# Fitting a helical minibinder to a YceI family protein

The surface this binder covers is a largely hydrophobic patch of strands, short helices and loops, with some polar and charged groups among them. It belongs to the target, a YceI family protein from Cytophagales, and the 63-residue minibinder meets it with two helices.

Target sequence: MGNDSFTRNILYTLAITSMIFFSVNMAKAQDLYHTTNGRVLLIVPVGDSVINLHSQKLFAELDYKEAYFKMTLPANSLYSGVDSLDAVISSMEDAKIILAGQLNITKSGEDKIDTGKHPPKTFEFRATLNYKTSDLPISGTGSLEHIEGGSHLKCVLGLTFEVSAEFLQNRLSESKNIKVHIHQLVLDQTL

Starting binder sequence: GLEQTYENAIPILEEAKELIANAEIDEDEPEDLKLRKRQAHADAFFATIIIHAPAYFIADENQ

Modelled complex:
């Protein structure tokens, strides 16, 4: 008699704990925003000139609650519009350029940002740019704007930063950095 | 000029290839060598683009 009641209560507790665990994880996922066709521009200095490289294959994910983001770009998806250069780039190994970091979008770090109720923001950010075994610290500026998108939320995110590669500063081009523009990405709330 | 920039990128690419081939980082190595090993893939990527830049600038002039 008591053993049956004790066993049932344990099973209810385990079931409720599991449901709470899944619910918490699902709630965190509902704060995520993403796109799979983000646009990027890389401006590569070459002497006193530049090469412009573009892609529309940027995957981006933003955790609005934690102000954490991750962006992924196939390096061989970049193109210049010149066939011979683009053939070289497209023949490169299928490896990802990864940008991950945090946005500085809360005042003095006091409050989490309200995804549905903030004005357009400009901010600074810090991140790590990774390509294969290479990790480069970077910083830059960006913009974030909330927009309503029917039954779920959308936002527009743009980032601008520079990549300082040691060889570019010391051996190829005095003090010129690669400039990166991540165009205004329209991010959809991840369900 | 531009020609010197292209030519300077070649030894950078070759050095990056050697660092990639010997990628193990010994913590006792000089800090500048460890940094260059960590940057080698990025250096190879951009050096390759710069080495092939003449085609880019020739096409731009003809437009």
């Amino acid at each position: 008699m008591g053993n049956d009641s004790f066993t049932r209560n344990i099973l209810y507790t385990l079931a409720i704990t599991s449901m709470i665990f899944f619910s918490v994880n699902m709630a965190k996922a509902q704060d995520l925003y993403h796109t799979t066709n983000g646009r990027v521009l890389l401006i590569v200095p070459v002497g006193d000139s530049v090469i412009n490289l573009h892609s529309q294959k940027l995957f981006a994910e933003l955790d609005y609650k934690e102000a954490y983001f991750k962006m992924t770009l196939p390096a061989n998806s970049l193109y210049s519009g010149v066939d011979s250069l683009d053939a070289v780039i497209s023949s490169m190994e299928d490896a990802k350029i990864i940008l991950a970091g945090q946005l500085n979008i809360t005042k003095s770090g006091e409050d989490k940002i309200d995804t549905g109720k903030h004005p357009p923001k400009t901010f600074e950010f810090r991140a790590t740019l990774n390509y294969k075994t290479s990790d480069l610290p970077i910083s830059g500026t960006g913009s974030l704007e909330h927009i309503e998108g029917g039954s779920h939320l959308k936002c527009v995110l743009g980032l601008t930063f520079e990549v300082s590669a040691e060889f570019l500063q010391n051996r190829l081009s005095e003090s010129k950095n690669i400039k990166v523009h991540i165009h205004q990405l329209v991010l959809d709330q991840t369900l | 000029g531009l020609e010197q920039t292209y030519e300077n990128a070649i030894p950078i690419l070759e050095e990056a290839k050697e660092l990639i081939a010997n990628a193990e980082i010994d913590e006792d190595e000089p800090e500048d060598l460890k940094l260059r090993k960590r940057q080698a893939h990025a250096d190879a990527f951009f050096a390759t683009i710069i080495i092939h830049a003449p085609a880019y600038f020739i096409a731009d002039e003809n437009q």

All structures and binding effects here are computed, so experiments might show something different. Each mutant is compared with the baseline, the best design up to that point.

## 1. A9L

Does A9L damage binding to the target?

Prediction: It does; modelled binding suffers greatly. Binder A9, in helix 1, only grazes target L172, and the leucine mutant cannot be placed with confidence. There may be too little room for a larger side chain.

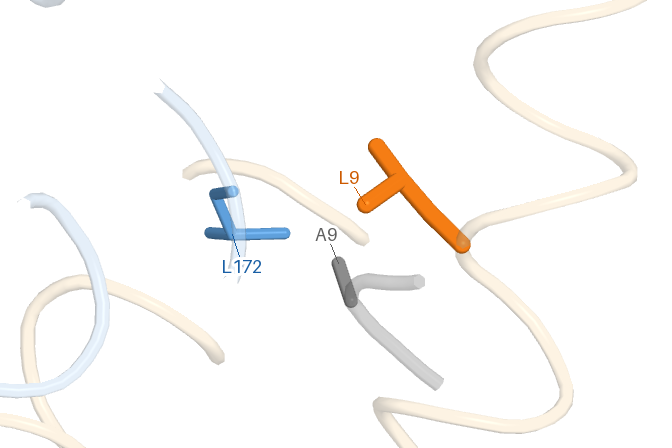
A9L overlaid on the earlier pose near target L172, with the old side chain gray, the new one orange and the target blue. The close-ups each come from a single predicted structure, whose polar contacts are dashed; the text goes by what most predictions agree on, which may be fewer bonds.

## 2. R36Y

Is R36Y a gain-of-affinity substitution?

Prediction: No, expected affinity falls sharply. Binder R36, in helix 2, has no lasting contact with the target, yet the mutant's binding position becomes uncertain. The contacts do not explain this loss.

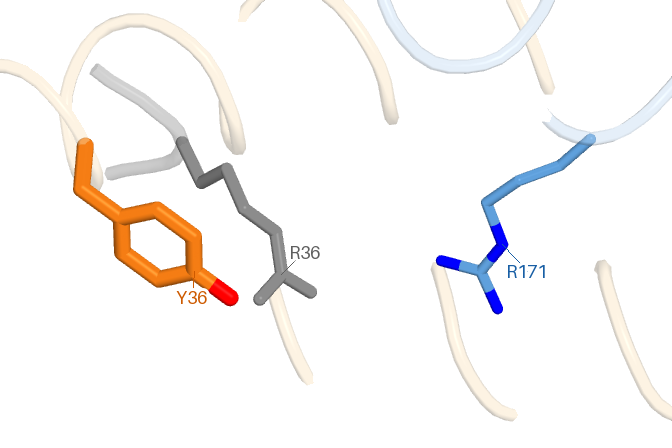
R36Y overlaid on the earlier pose, with target R171.

## 3. T48G

Would you expect T48G to destabilise the complex?

Prediction: Yes, it is likely to be much less stable. Binder T48 rests against target M92, and no reliable arrangement emerges with glycine. Removing the side chain probably costs that packing and may also loosen helix 2.

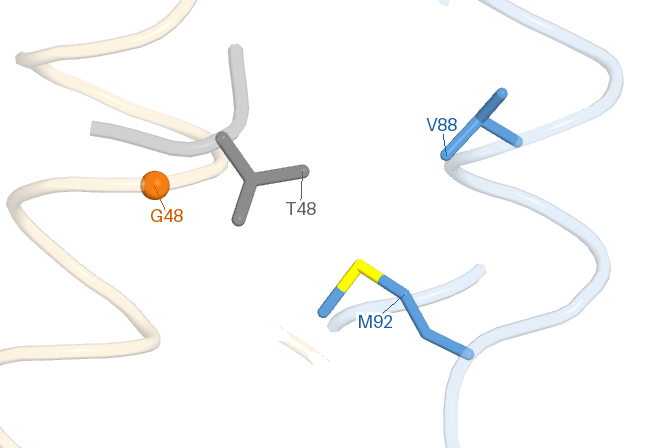
T48G with target V88 and M92.

## 4. A42F

Does the A42F mutant outperform the baseline at binding?

Prediction: Yes, it is expected to bind better. Binder A42, in helix 2, offers only a backbone hydrogen bond to target S134. Phenylalanine packs against target L129, N130, Y131, S134, D135 and L136, suggesting that the ring fills space along these strands that alanine leaves empty. Binder R38 also gains a salt bridge and a backbone hydrogen bond with target D135. A42F is carried forward.

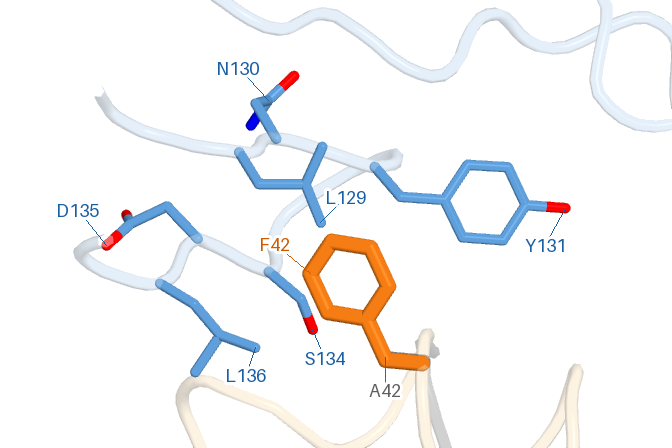
A42F with target L129, N130, Y131, S134, D135 and L136.

## 5. F45G

Is F45G likely to hurt the interaction?

Prediction: Yes, it likely hurts badly. Binder F45, a helical turn from F42, lies against target L78, M92 and Y131. Glycine leaves nothing to cover these hydrophobic side chains, which may be why the mutant finds no convincing fit.

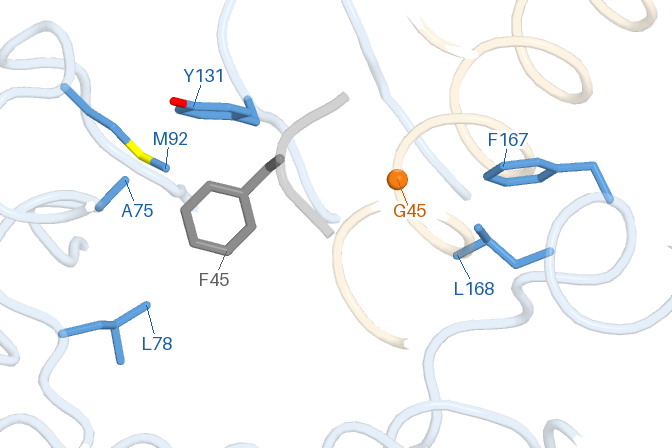
F45G overlaid on the earlier pose, with target residues including L78, M92 and Y131.

## 6. P11E and D43M

Do P11E and D43M together damage binding?

Prediction: They don't; computed binding improves. Binder P11 has no steady partner on the target, whereas E11 forms a salt bridge with target R171. Replacing proline may also steady helix 1. Binder M43 touches target F167 as D43 does, but a nonpolar side chain should suit that ring better than a carboxylate. Binder F42 and F46 now reach the same ring. Neither substitution is tested alone, so the credit cannot be divided. Both join the baseline.

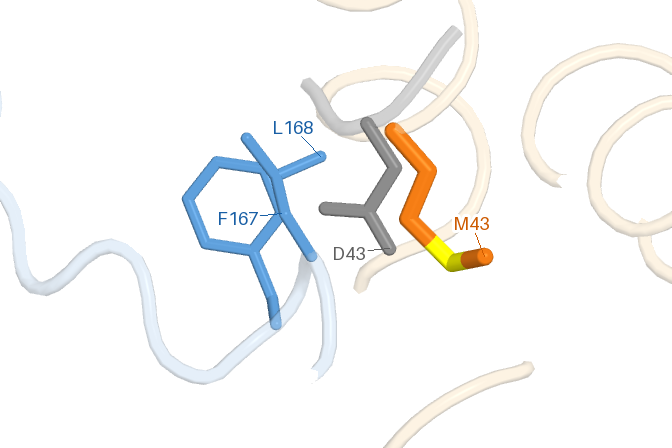
D43M with target F167 and L168.

## 7. L2D

Does L2D bring a gain in affinity?

Prediction: No, modelled affinity is about the same. Binder L2, at the start of helix 1, merely brushes target V46, and aspartate makes no lasting contact. So light a touch probably contributes little. The baseline keeps L2.

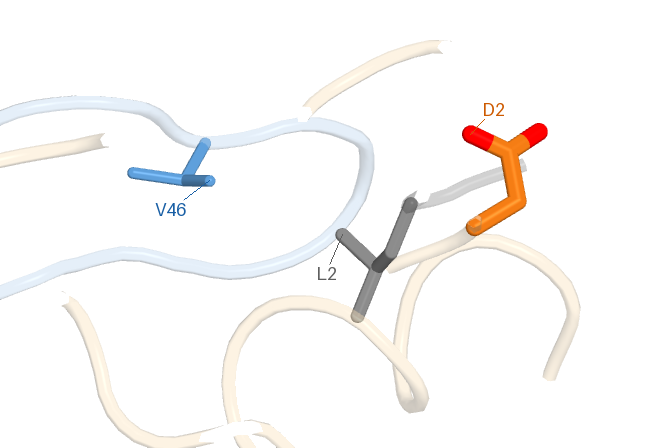
L2D with target V46.

## 8. F45V and F46G

Would you expect F45V with F46G to destabilise the complex?

Prediction: Yes, severe destabilisation is likely. Binder F45 covers target M92 and Y131, while binder F46 meets target V44, F167 and I178. Without the two rings, the binder has no dependable placement. Lost hydrophobic packing is a plausible cause, though each substitution's share is unknown.

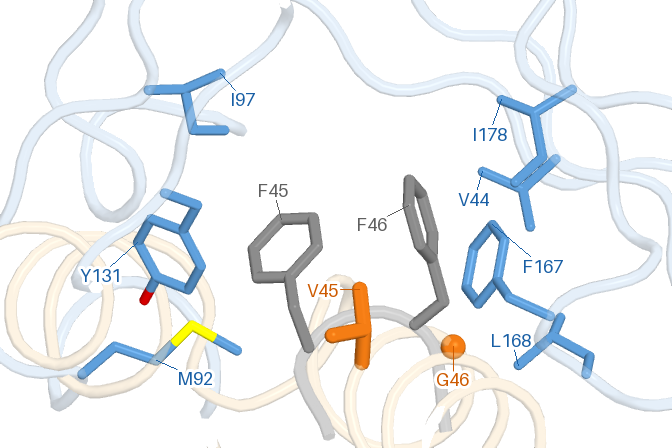
F45V and F46G overlaid on the earlier pose, with target residues including V44, M92, Y131, F167 and I178.

## 9. R38L

Does the R38L mutant bind better than the baseline?

Prediction: No, they are expected to perform alike. Binder R38 makes backbone hydrogen bonds with target S134 and D135, and leucine preserves them. The main chain appears to do the work at this helix 2 position. R38 stays.

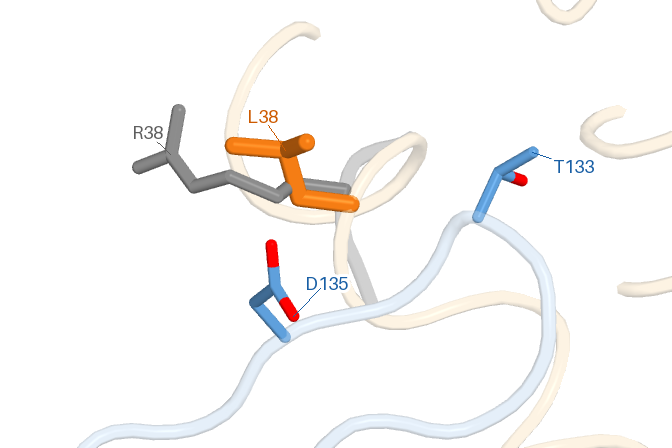
R38L with target T133 and D135.

## 10. P54A

Is P54A likely to harm the interaction?

Prediction: No, it should actually help. Binder P54 makes no sustained target contact, and alanine only skims target V46. Elsewhere, binder F45 gains target I97, while binder Y56 loses target I51 and N52. These mixed changes do not clearly explain the gain. Proline lacks the backbone NH used in helical hydrogen bonds, so alanine may give a more regular helix 2. P54A is carried forward.

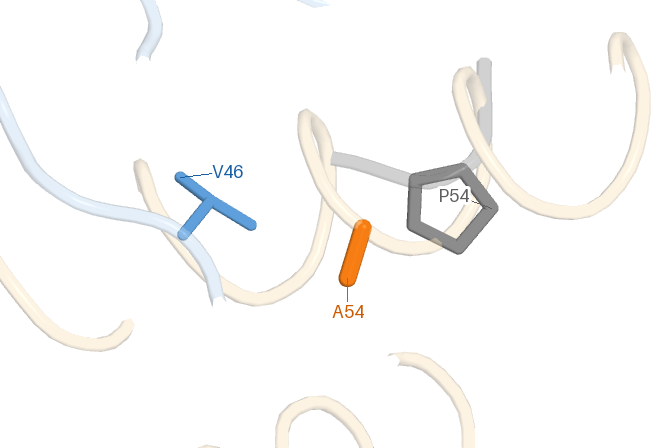
P54A with target V46.

## 11. F42N

Does F42N damage binding?

Prediction: It does; computed binding suffers. Binder F42 spans target L129 to Y131, S134 to L136, and F167, but asparagine retains only target L136. Binder H41 also loses its hydrogen bond to target T133. Like alanine, asparagine seems too small for this space, and its polar amide may be costly to bury.

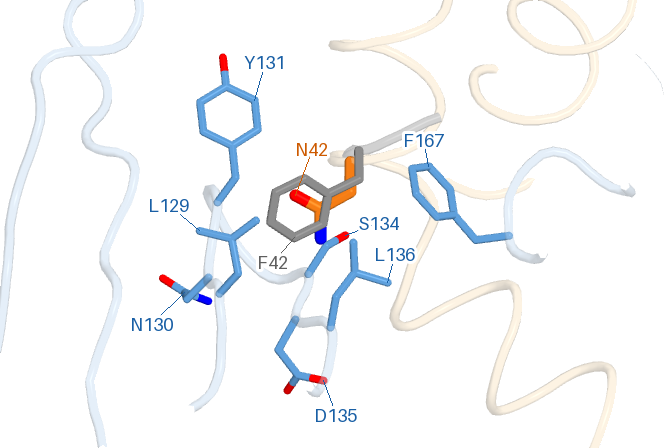
F42N with target residues including L129, Y131, L136 and F167.

## 12. H41T

Is H41T a gain-of-affinity substitution?

Prediction: No, expected affinity is essentially unchanged. Binder H41, in helix 2, lies along target Y131 to S134 and hydrogen-bonds to target T133. Threonine instead bonds to target Y131 and S134, while still touching target K132. The loop and its flanks appear to accept either polar side chain. H41 is retained.

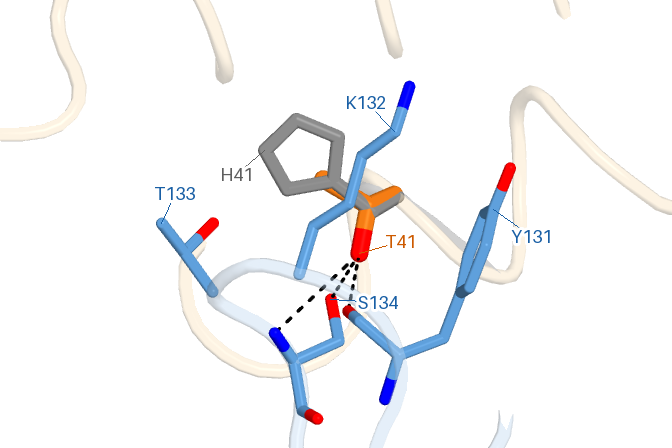
H41T with target Y131, K132, T133 and S134.

## 13. F42Y and F57N

Would you expect F42Y with F57N to destabilise the complex?

Prediction: Yes, it is likely destabilised. Binder Y42 keeps most of phenylalanine's packing and adds hydrogen bonds to the backbone of target L129, N130 and Y131, but loses target F167. Binder F57, late in helix 2, covers target V46, S49 and V50, whereas asparagine scarcely reaches target V46. Either substitution could be responsible, and the added hydrogen bonds do not rescue the pair.

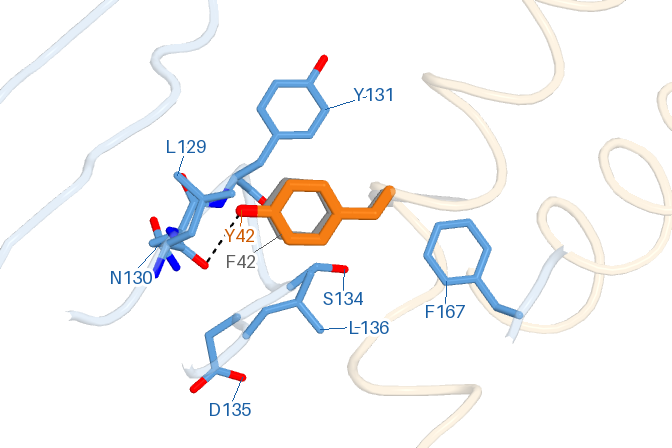
F42Y with target residues including L129, N130, Y131 and F167.

## 14. H41G

Does the H41G mutant outperform the baseline?

Prediction: No, their modelled binding is similar. Glycine gives up histidine's packing and its bond to target T133, but keeps the backbone hydrogen bond to target S134. Together with H41T, this suggests that the side chain matters little despite its many contacts. The baseline is unchanged.

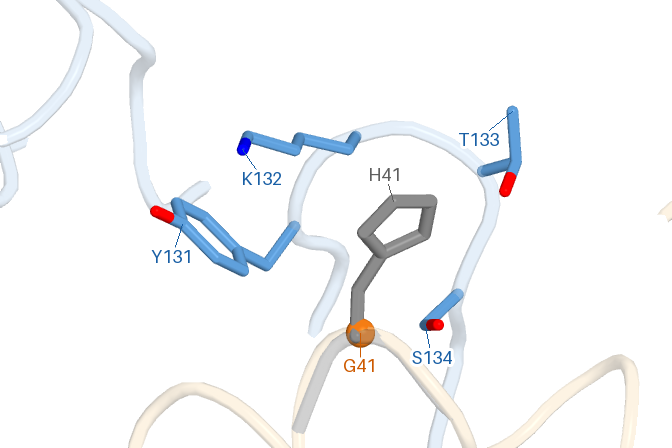
H41G with target Y131, K132, T133 and S134.

## 15. E15T and Y56M

Are E15T and Y56M together likely to hurt the interaction?

Prediction: No, it probably stays about the same. Threonine removes the salt bridge from binder E15 to target R171, while binder M56 takes over tyrosine's contact with target V82. The bridge may be worth little, as is common near solvent, or the substitutions may offset each other. Neither is kept.

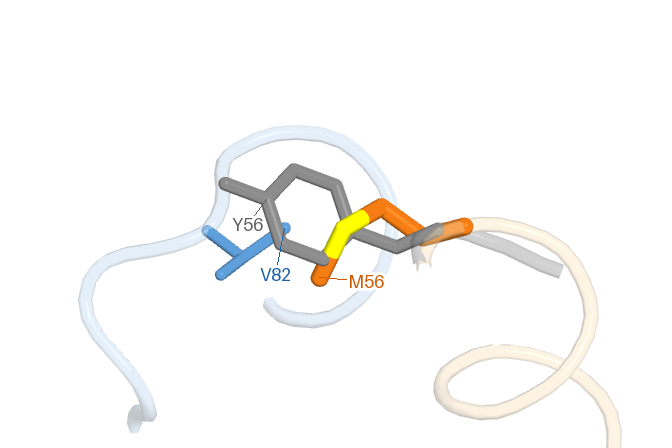
Y56M with target V82.

## 16. N8S

Does N8S weaken binding?

Prediction: It doesn't; computed binding holds steady. Binder N8, in helix 1, leans on target R171 and hydrogen-bonds to its backbone. Serine does both and also touches target L172, so either small polar residue seems adequate. N8 remains.

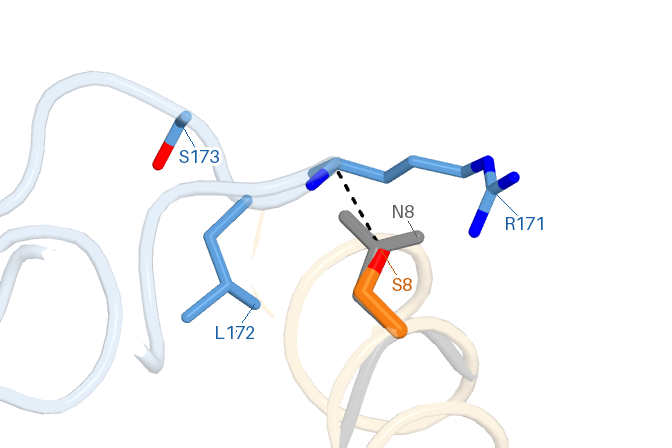
N8S with target R171, L172 and S173.

## 17. F45K

Is F45K a gain-of-affinity substitution?

Prediction: No, expected affinity drops steeply. Binder F45 nestles among target M92, I97 and Y131, and the lysine mutant has no trustworthy bound structure. Burying a charge here is probably costly. Taken with F45G, this points to a need for hydrophobic bulk.

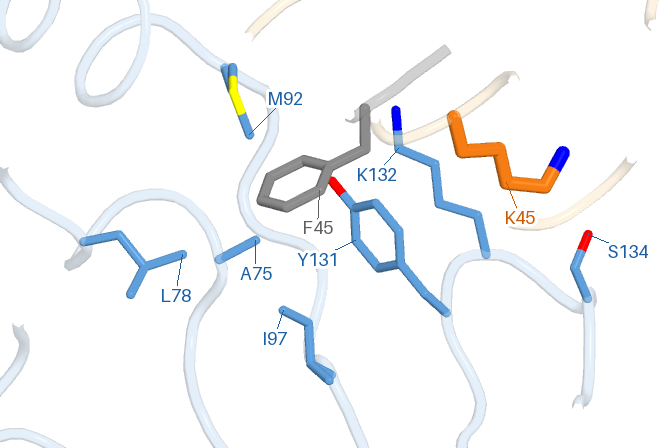
F45K overlaid on the earlier pose, with target residues including M92, I97 and Y131.

## What this target wants from a binder

The best design carries P11E, A42F, D43M and P54A. It is predicted to bind far better than the starting binder, and its interface is modelled with confidence.

Final binder sequence: GLEQTYENAIEILEEAKELIANAEIDEDEPEDLKLRKRQAHFMAFFATIIIHAAAYFIADENQ

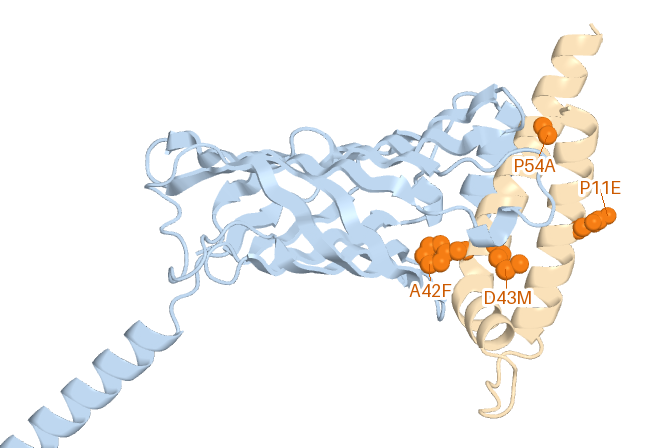
The final complex, with the target pale blue, the binder pale orange and the side chains that differ from the start as orange spheres.

The predictions favor an interface carried by large hydrophobic side chains on helix 2. Binder F42 lies along the strands around target Y131 and L136, and binder F45 covers target M92, I97 and Y131. Binder F46, against target V44 and F167, and binder F57, against target V46 and V50, also look worth keeping, although each is changed only in a double mutant.

Around this core, the predictions favor alanine over proline at binder position 54, and E11 with M43 as a pair. The E11 salt bridge is not among the final contacts, so it is a doubtful explanation for that gain. Binder positions 38 and 41 seem to work through their backbones and tolerate other side chains, while position 8 accepts either asparagine or serine.

The changes to avoid, by these predictions, are small residues at binder position 42, glycine or lysine at 45, glycine at 48, leucine at 9 and tyrosine at 36. The last two are a reminder that a position with little or no target contact is not necessarily free to change.